Mutations in a minibinder against a Thiocapsa marina HEAT repeat protein

The target is the PBS lyase HEAT domain repeat-containing protein from Thiocapsa marina, or possibly one domain of it.

Target sequence: MGGFLVTPSMVIKCLAAIALGESRLDGALDLVRARWNAEPVKRGAAAHLSLRAAALHRSEAALDWLVSFVGDADRASEHVAIAELGAYRNNARQRKRLRGVVAERGNPRLGAANAKAFPPPTPGT

Starting binder sequence: GRRRYRVIVLELFPAKKGKPSSIEVFVYEVERLEDAPDLISKKYGIPPDFKRKPVRRGRLSESLRRPRPRSYEVFVRVVDGKPFIIVIGEYRVR

In silico complex, binder last:
Amino acid sequence: MGGFLVTPSMVIKCLAAIALGESRLDGALDLVRARWNAEPVKRGAAAHLSLRAAALHRSEAALDWLVSFVGDADRASEHVAIAELGAYRNNARQRKRLRGVVAERGNPRLGAANAKAFPPPTPGT
Amino acid sequence: GRRRYRVIVLELFPAKKGKPSSIEVFVYEVERLEDAPDLISKKYGIPPDFKRKPVRRGRLSESLRRPRPRSYEVFVRVVDGKPFIIVIGEYRVR
């Protein structure tokens, strides 16, 4: 059995990003954000893995960071951020927060993405 | 198809202020799942009796290419203040 210090595989990069977010270690979010900042292609799968990792981290700071993409006019990241925030669709506070941010933007495409990621809740629940 | 297990270890290195500043990624393969704890313990000093309480099990099927692995588990351990994240991914070949 042998070990490798660095692997170039996108599959390995994906697993590492997911694991970093799921670890919920205090400093992991800083590494996630640094990773995103360092990616030269923000619309690429590699950059989007950082947004997925933040959604998995679940800290308030991670969610604030994701929501900041929705409030910013950077359109490629905003749709991915909305999709990742959909993991919180059953959280009334996050649902209300995201609806407000999207309404401030006044962009119909964002409204549609929000509705897709946060479908109407089931009555009585 | 035979099952293989890929063991990925993320070793987090703190900056001077105690926050992680970098990650080293190590990749191993084992034929049996039960071989992974002993390998990890020997290589990193992580107790070999860590229970398989994954932080998450999942697939790479959403917005990413998904042929490998089919499923994975994530474990977190801290040894002498140094955090390790361990991913065990199950693959089937042929």
């Amino acid at each position: 059995m042998g070990g490798f210090l660095v692997t170039p595989s996108m599959v390995i990069k994906c697993l590492a990003a997911i694991a970093l977010g799921e670890s919920r270690l205090d400093g992991a979010l800083d590494l996630v954000r640094a990773r995103w900042n360092a990616e030269p292609v923000k619309r690429g799968a590699a950059a989007h893995l950082s947004l997925r990792a933040a959604a998995l981290h679940r800290s308030e700071a991670a969610l604030d960071w994701l929501v900041s993409f929705v409030g910013d006019a950077d359109r490629a990241s905003e749709h991915v951020a909305i999709a990742e925030l959909g993991a919180y669709r059953n959280n009334a506070r996050q649902r209300k927060r995201l609806r407000g941010v999207v309404a401030e933007r006044g962009n119909p495409r964002l409204g549609a993405a929000n509705a897709k990621a946060f479908p109407p809740p089931t009555p009585g629940t | 198809g035979r099952r293989r297990y890929r063991v990925i270890v993320l070793e987090l290195f703190p900056a001077k202020k105690g926050k992680p500043s970098s990650i080293e990624v190590f990749v191993y393969e084992v034929e049996r799942l039960e071989d992974a704890p002993d390998l990890i313990s020997k290589k990193y000093g992580i107790p070999p009796d860590f229970k398989r309480k994954p932080v998450r099990r999942g697939r790479l099927s959403e917005s990413l290419r998904r042929p490998r692995p089919r499923s994975y588990e994530v474990f977190v351990r801290v040894v002498d203040g140094k955090p390790f994240i361990i991913v065990i991914g199950e693959y089937r070949v042929r």

All the structures and binding effects described here are computed, and none has been measured.

We begin with Tyr44Phe, which removes a hydroxyl from a residue in the binder's helix that makes no lasting contact with the target. Set against the starting design, our initial template, the variant is predicted to be an equivalent binder. Phe44 stays clear of the target too, so the hydroxyl probably has no part in the interface. Binder Ser21 picks up a contact with target Leu31, to no evident benefit, and the template is unchanged.

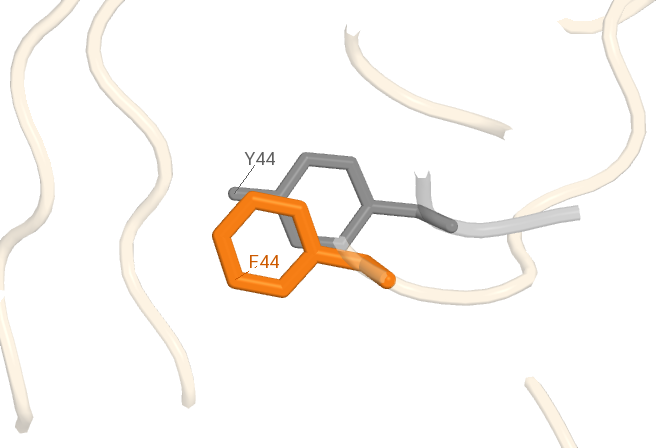
Tyr44Phe, with no target residue near enough to draw; close-ups show the old side chain in gray, the new one in orange and target residues in blue. Dashes in these pictures mark polar contacts in a single prediction; some don't hold up in repeat predictions, and the text doesn't count them.

The next variant combines Leu10Phe, Ser63Glu and Val74Ala. In the template, Leu10 on the first strand rests on target Ala16, Val74 on the fourth strand rests on target Ala19, and loop residue Ser63 grazes target Arg52. Given these mutations, the variant is expected to fall short of the template in binding. It cannot be placed reliably on the target, so its contacts are unknown. A ring at 10 might crowd the interface and an alanine at 74 might leave a gap, but the effects cannot be separated.

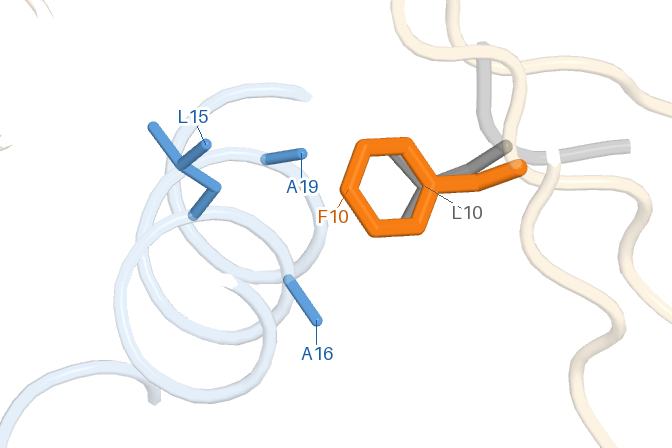
Leu10Phe, with target Leu15, Ala16 and Ala19.

Ile23Leu moves the branch point of a side chain on the second strand, where the isoleucine lies against target Leu20 and Leu31. The predicted binding outcome, compared with the template, is a gain. Leu23 keeps Leu31 but not Leu20, and binder Ser21 again reaches Leu31. That Ser21 contact brought nothing with Tyr44Phe, so the contacts do not explain the gain; leucine may simply sit more comfortably on this hydrophobic patch. Ile23Leu goes into the template.

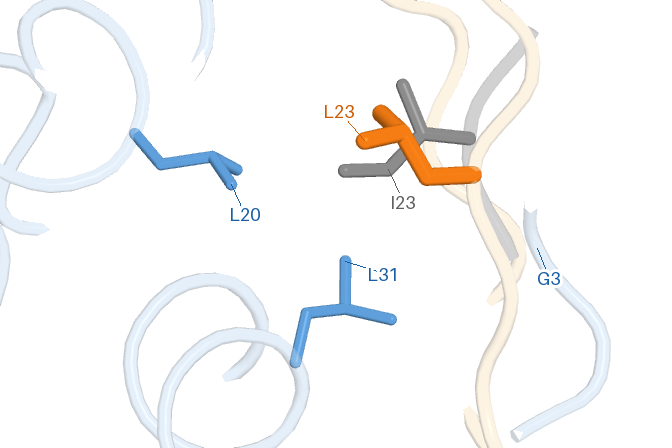
Ile23Leu, with target Gly3, Leu20 and Leu31.

Glu24Ile, Val27Ile and Arg56Ile come together. Binder Glu24 has no regular partner on the target, and Val27 touches target Ile12. Arg56, on the third strand, lies along target Glu22 and forms a salt bridge with it, though it is also near the like charge of target Arg24. The predicted effect on binding is unfavorable. Ile24 touches nothing, Ile27 still meets Ile12, and Ile56 rests against Glu22 with no charge to offer it. Target Ala19 also trades binder Val74 for Val87. The lost salt bridge is the likeliest cause, although it is not tested alone.

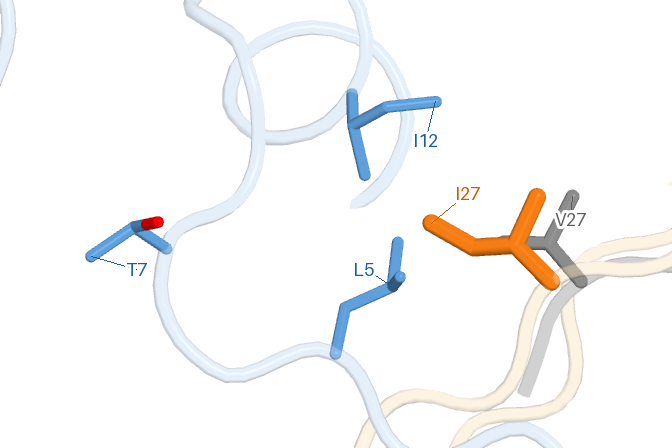
Val27Ile, with target Leu5, Thr7 and Ile12.

Leu12Ile alters a residue on the binder's first strand that covers target Ala28 and Leu31. Set against the template, this variant is modelled as an equivalent binder. Ile12 holds on to Leu31 and lets go of Ala28, which suggests that the Ala28 contact is dispensable. The template keeps its leucine.

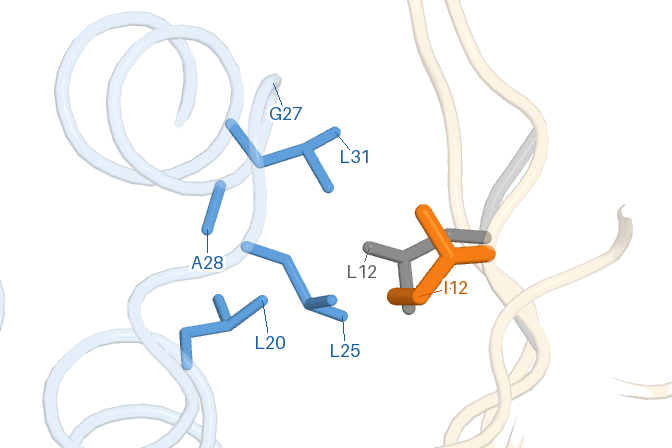
Leu12Ile, with target Leu20, Leu25, Gly27, Ala28 and Leu31.

Next are Ser22Asn, Glu24Phe and Ile85Leu. Binder Ser22 only brushes target Leu31 and Glu24 is unengaged, whereas Ile85, on the fifth strand, nestles among target Ala19, Leu20, Ser23 and Leu25. With these mutations, the variant is expected to bind less well than the template. Asn22 and Phe24 touch no more than their predecessors did, and Leu85 no longer reaches Leu25. Binder Leu12 gains Leu20, while binder Leu23 comes off Leu31. Isoleucine's shape may suit the site at 85 better, but either of the other mutations could also disturb the second strand.

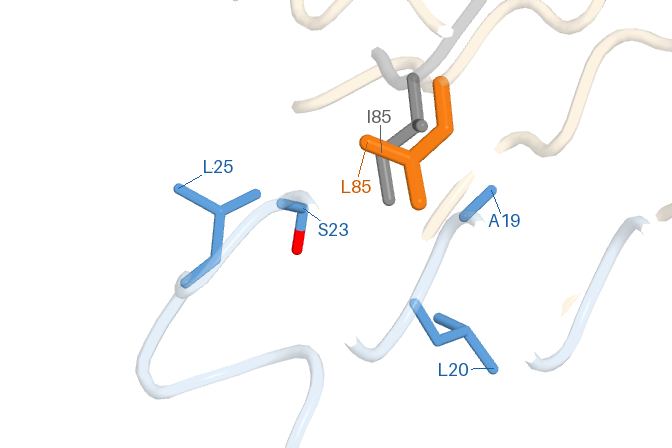
Ile85Leu, with target Ala19, Leu20, Ser23 and Leu25.

Glu29Tyr puts an aromatic ring in place of an acid on the second strand, at a position with no persistent target contact. Relative to the template, the computed outcome is a gain in binding. Tyr29 does not engage the target either, so there is no direct explanation at the interface. Tyrosine is generally more at home in a beta strand than glutamate and may steady the sheet. The mutation is carried forward.

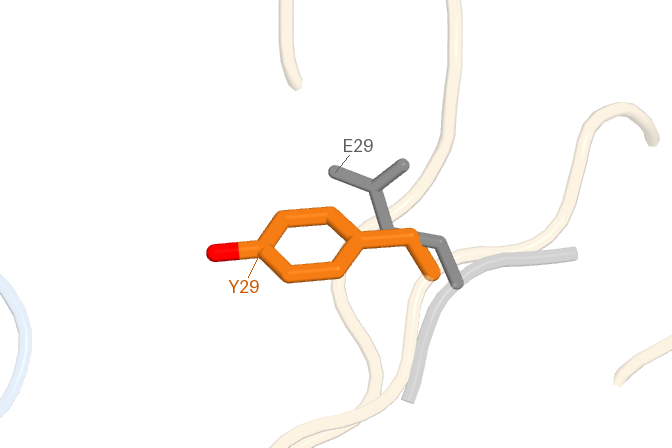
Glu29Tyr, with no target residue within drawing range.

Another variant carries Leu10Tyr, Glu24Pro and Ile85Arg. Leu10 now touches target Ala16 and Leu20, Glu24 remains free, and Ile85 sits among target Ala19, Leu20, Ser23 and Leu25. For predicted binding, the combination is strongly unfavorable. No dependable model of the complex emerges, and each mutation is a plausible culprit. Tyrosine brings bulk and a hydroxyl to a snug site, proline removes a backbone hydrogen-bond donor from a strand, and arginine puts a charge on a largely nonpolar surface.

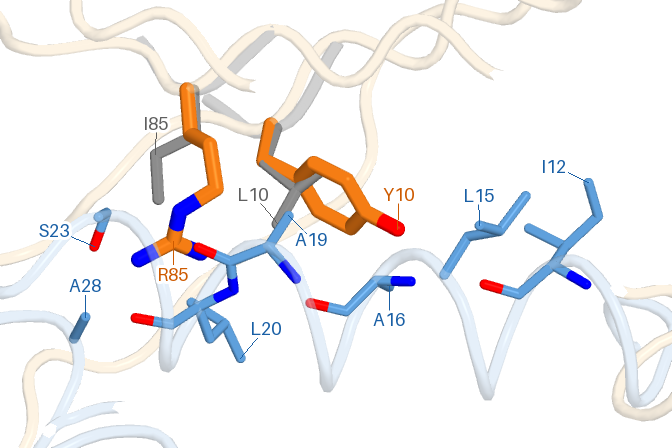
Ile85Arg and Leu10Tyr laid onto the template's pose, with target residues including Leu15, Ala16, Ala19, Leu20 and Ser23.

Ser21Pro is paired with Val74Ile. Ser21, in a binder loop, touches target Leu31, and Val74 now meets both Ala19 and Glu22 on the target. Against the template, the variant is predicted to be a stronger binder. Pro21 lies on Asp30 as well as Leu31, and Ile74 keeps the valine's partners. Proline may stiffen the loop while presenting a nonpolar ring, and isoleucine's extra carbon may fill the space over Ala19. Neither can be credited alone, and both enter the template.

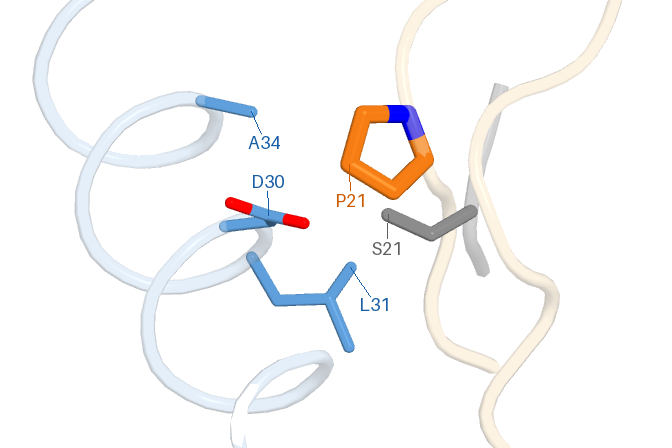
Ser21Pro, with target Asp30, Leu31 and Ala34.

Leu64Val shortens a loop residue that touched target Cys14 and Leu49 in the starting design but has no stable contact in the current template. The variant is expected to equal the template in binding. Val64 also stays off the target. Elsewhere, binder Leu60 meets target Cys14, Glu62 meets Val11 and Ile74 meets Ile18, yet these additions apparently count for little. The template stays as it is.

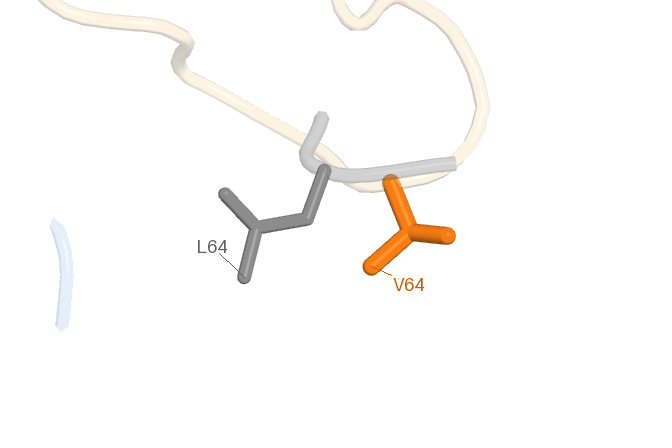
Leu64Val, with no target residue close enough to show.

Leu10Asn, Tyr72Gln and Ile74Glu place polar side chains along the first and fourth strands. The original residues cover a stretch of target helix, with Leu10 on Ala16 and Leu20, Tyr72 on Leu15 and Ile18, and Ile74 on Ala19 and Glu22. The predicted outcome, with the template as the reference, is a large loss of binding. The variant finds no convincing position on the target. Polar groups probably pay too much to shed their water against this greasy helix, and Glu74 would also face the like charge of Glu22.

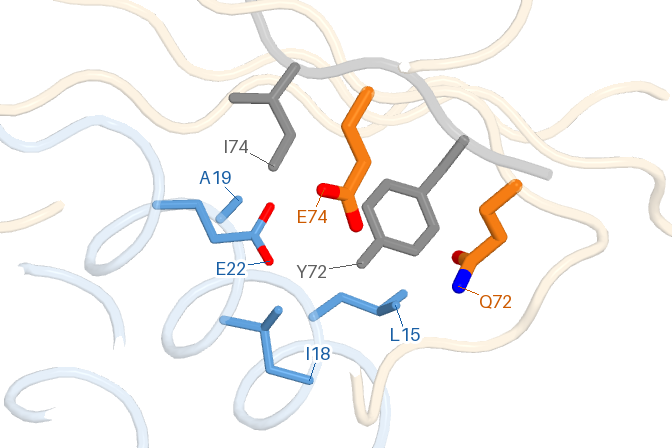
Ile74Glu and Tyr72Gln, with target Leu15, Ile18, Ala19 and Glu22.

Now take Leu10Ile, Phe26Ala and Ile74Arg. Leu10 spans target Ala16 and Leu20, Phe26 leans on Leu5 in a target loop, and Ile74 covers Ala19 and Glu22. The modelled effect on binding is unfavorable. Ile10 keeps only Ala16, Ala26 hardly reaches Leu5, and Arg74 forms a salt bridge with Glu22 but leaves Ala19. Binder Leu12 also loses Ala28, and Arg56 no longer lies snugly against Glu22. The new ion pair seems unable to repay the nonpolar packing lost across these sites.

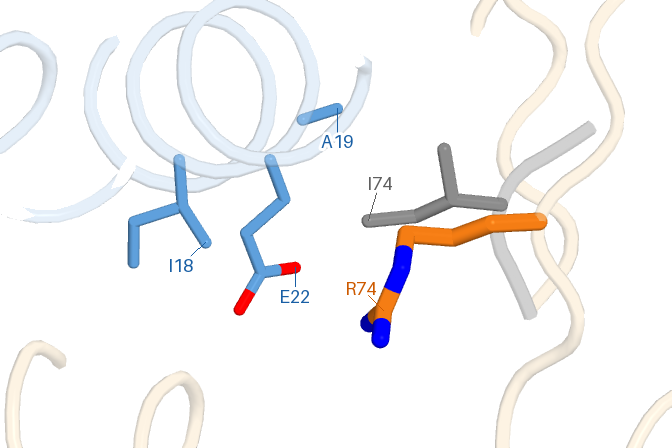
Ile74Arg, with target Ile18, Ala19 and Glu22.

Arg68Ile removes a positive charge from a binder loop, at a residue with no consistent target contact. Set against the template, the variant is computed to bind about equally well. Ile68 finds no partner either, and a hydrophobic side chain presumably gains nothing when it has no surface to cover. Arg68 is retained.

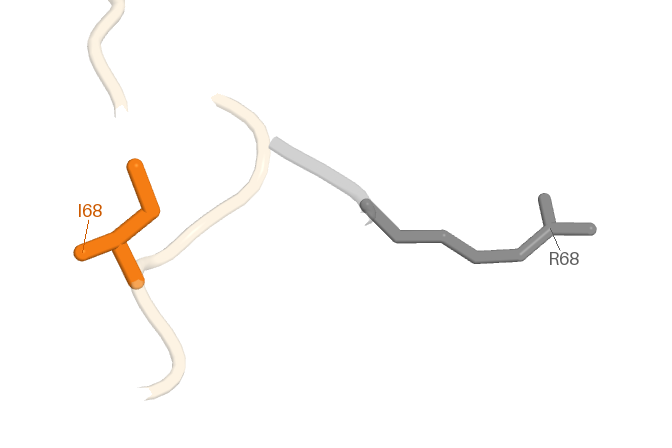
Arg68Ile, with the template laid onto the variant's pose and no target residue near enough to draw.

Arg56Lys, Leu64Val and Ser71Arg are made together. Arg56 lies along target Glu22 and pairs with its charge, while Leu64 and Ser71 have no steady hold on the target. Given these mutations, the variant is expected to surpass the template in binding. Lys56 preserves both the packing and the salt bridge, and Val64 and Arg71 remain out of contact. Binder Leu23 gains target Leu20, Glu62 gains Val11 and Ile74 gains Ile18. Leu64Val alone produced those last two contacts without benefit, which points to Lys56, Arg71 or the combination. All three mutations join the template.

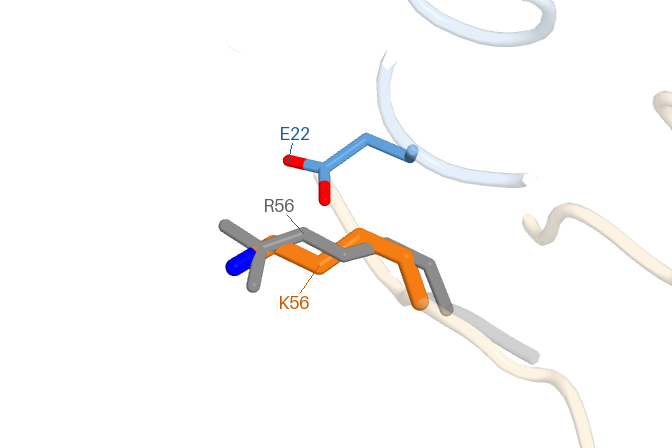
Arg56Lys, with target Glu22.

Leu10Trp enlarges the first-strand side chain that sits on target Ala16 and Leu20. Compared with the template, the predicted binding outcome is a large loss. Trp10 touches Leu15 and Ala16 and gives up Leu20. Its neighbors suffer too, as binder Ile8 loses target Leu15, Leu23 loses Leu20 and Val27 loses Ile12. This single mutation suggests that there is little spare room over Ala16, and that the indole props the sheet away from the helix. The variants containing Phe10 and Tyr10 fit that reading.

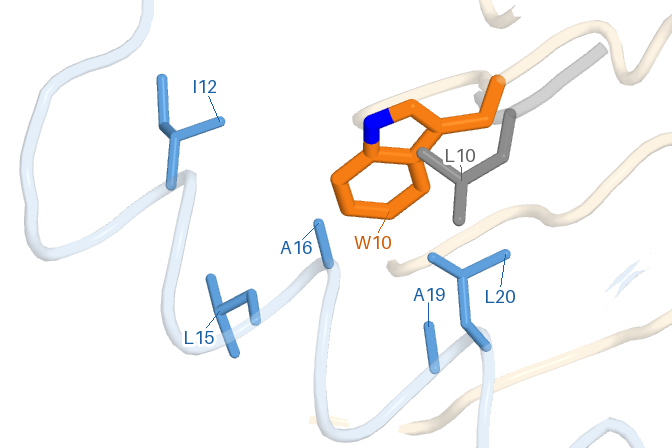
Leu10Trp, with target Ile12, Leu15, Ala16, Ala19 and Leu20.

Leu10Met is combined with Leu23Arg. Both binder leucines touch target Leu20, with Leu10 also on Ala16 and Leu23 also on Leu31. The pair has no appreciable effect on predicted binding. Met10 lies over Ala16 and Ala19, Arg23 leaves the target leucines to rest against Arg35 despite their like charges, and binder Leu12 loses Ala28. Flexible methionine probably adapts where a ring cannot. The contacts do not explain why Arg23 is tolerated, and opposing effects could be cancelling. Neither mutation is kept.

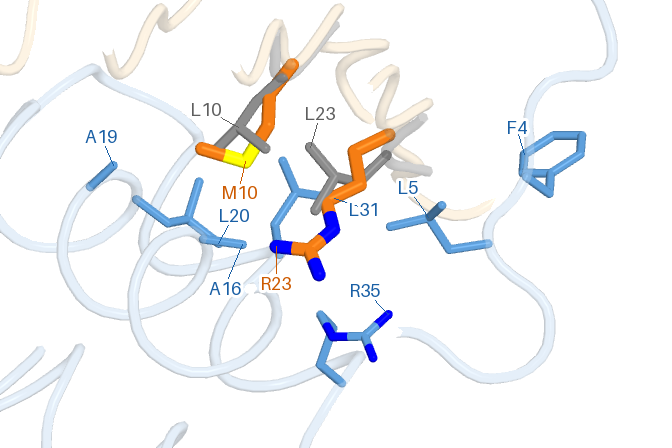
Leu23Arg and Leu10Met, with target residues including Ala16, Ala19, Leu20, Leu31 and Arg35.

The best design therefore carries Ser21Pro, Ile23Leu, Glu29Tyr, Arg56Lys, Leu64Val, Ser71Arg and Val74Ile. It is predicted to bind far better than the starting design, and its interface is modelled with confidence.

Final binder sequence: GRRRYRVIVLELFPAKKGKPPSLEVFVYYVERLEDAPDLISKKYGIPPDFKRKPVKRGRLSESVRRPRPRRYEIFVRVVDGKPFIIVIGEYRVR

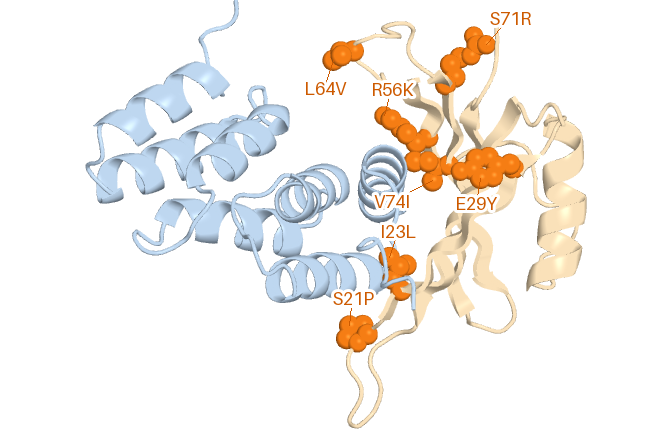
The whole final complex, with the target in pale blue, the binder in pale orange and the side chains that differ from the start as orange spheres.

The predictions favor a sheet of closely fitted hydrophobic side chains laid over the target helix from Val11 to Ser23 and extending to Leu25, Ala28 and Leu31. At the center, binder position 10 suits leucine over target Ala16 and Leu20, with methionine apparently tolerated. Isoleucine is the favored residue at 74, on Ile18, Ala19 and Glu22, and at 85, among Ala19, Leu20, Ser23 and Leu25, though the evidence for both comes from combined mutations. Binder Ile8, Val27, Leu60, Tyr72 and Val76 supply the surrounding nonpolar cover.

Toward target Leu31, the models favor leucine at binder position 23, leucine or isoleucine at 12, and possibly proline at 21. Opposite target Glu22 they favor a positive side chain at 56, lysine in the best design. Tyrosine at 29 helps predicted binding without touching the target. The clearest thing to avoid is a bulky ring at 10. Variants that put polar or charged residues at 10, 72, 74 or 85, shrink 26 or 74, or remove the charge at 56 also fare worse in the predictions, although each carries other mutations that may share the blame.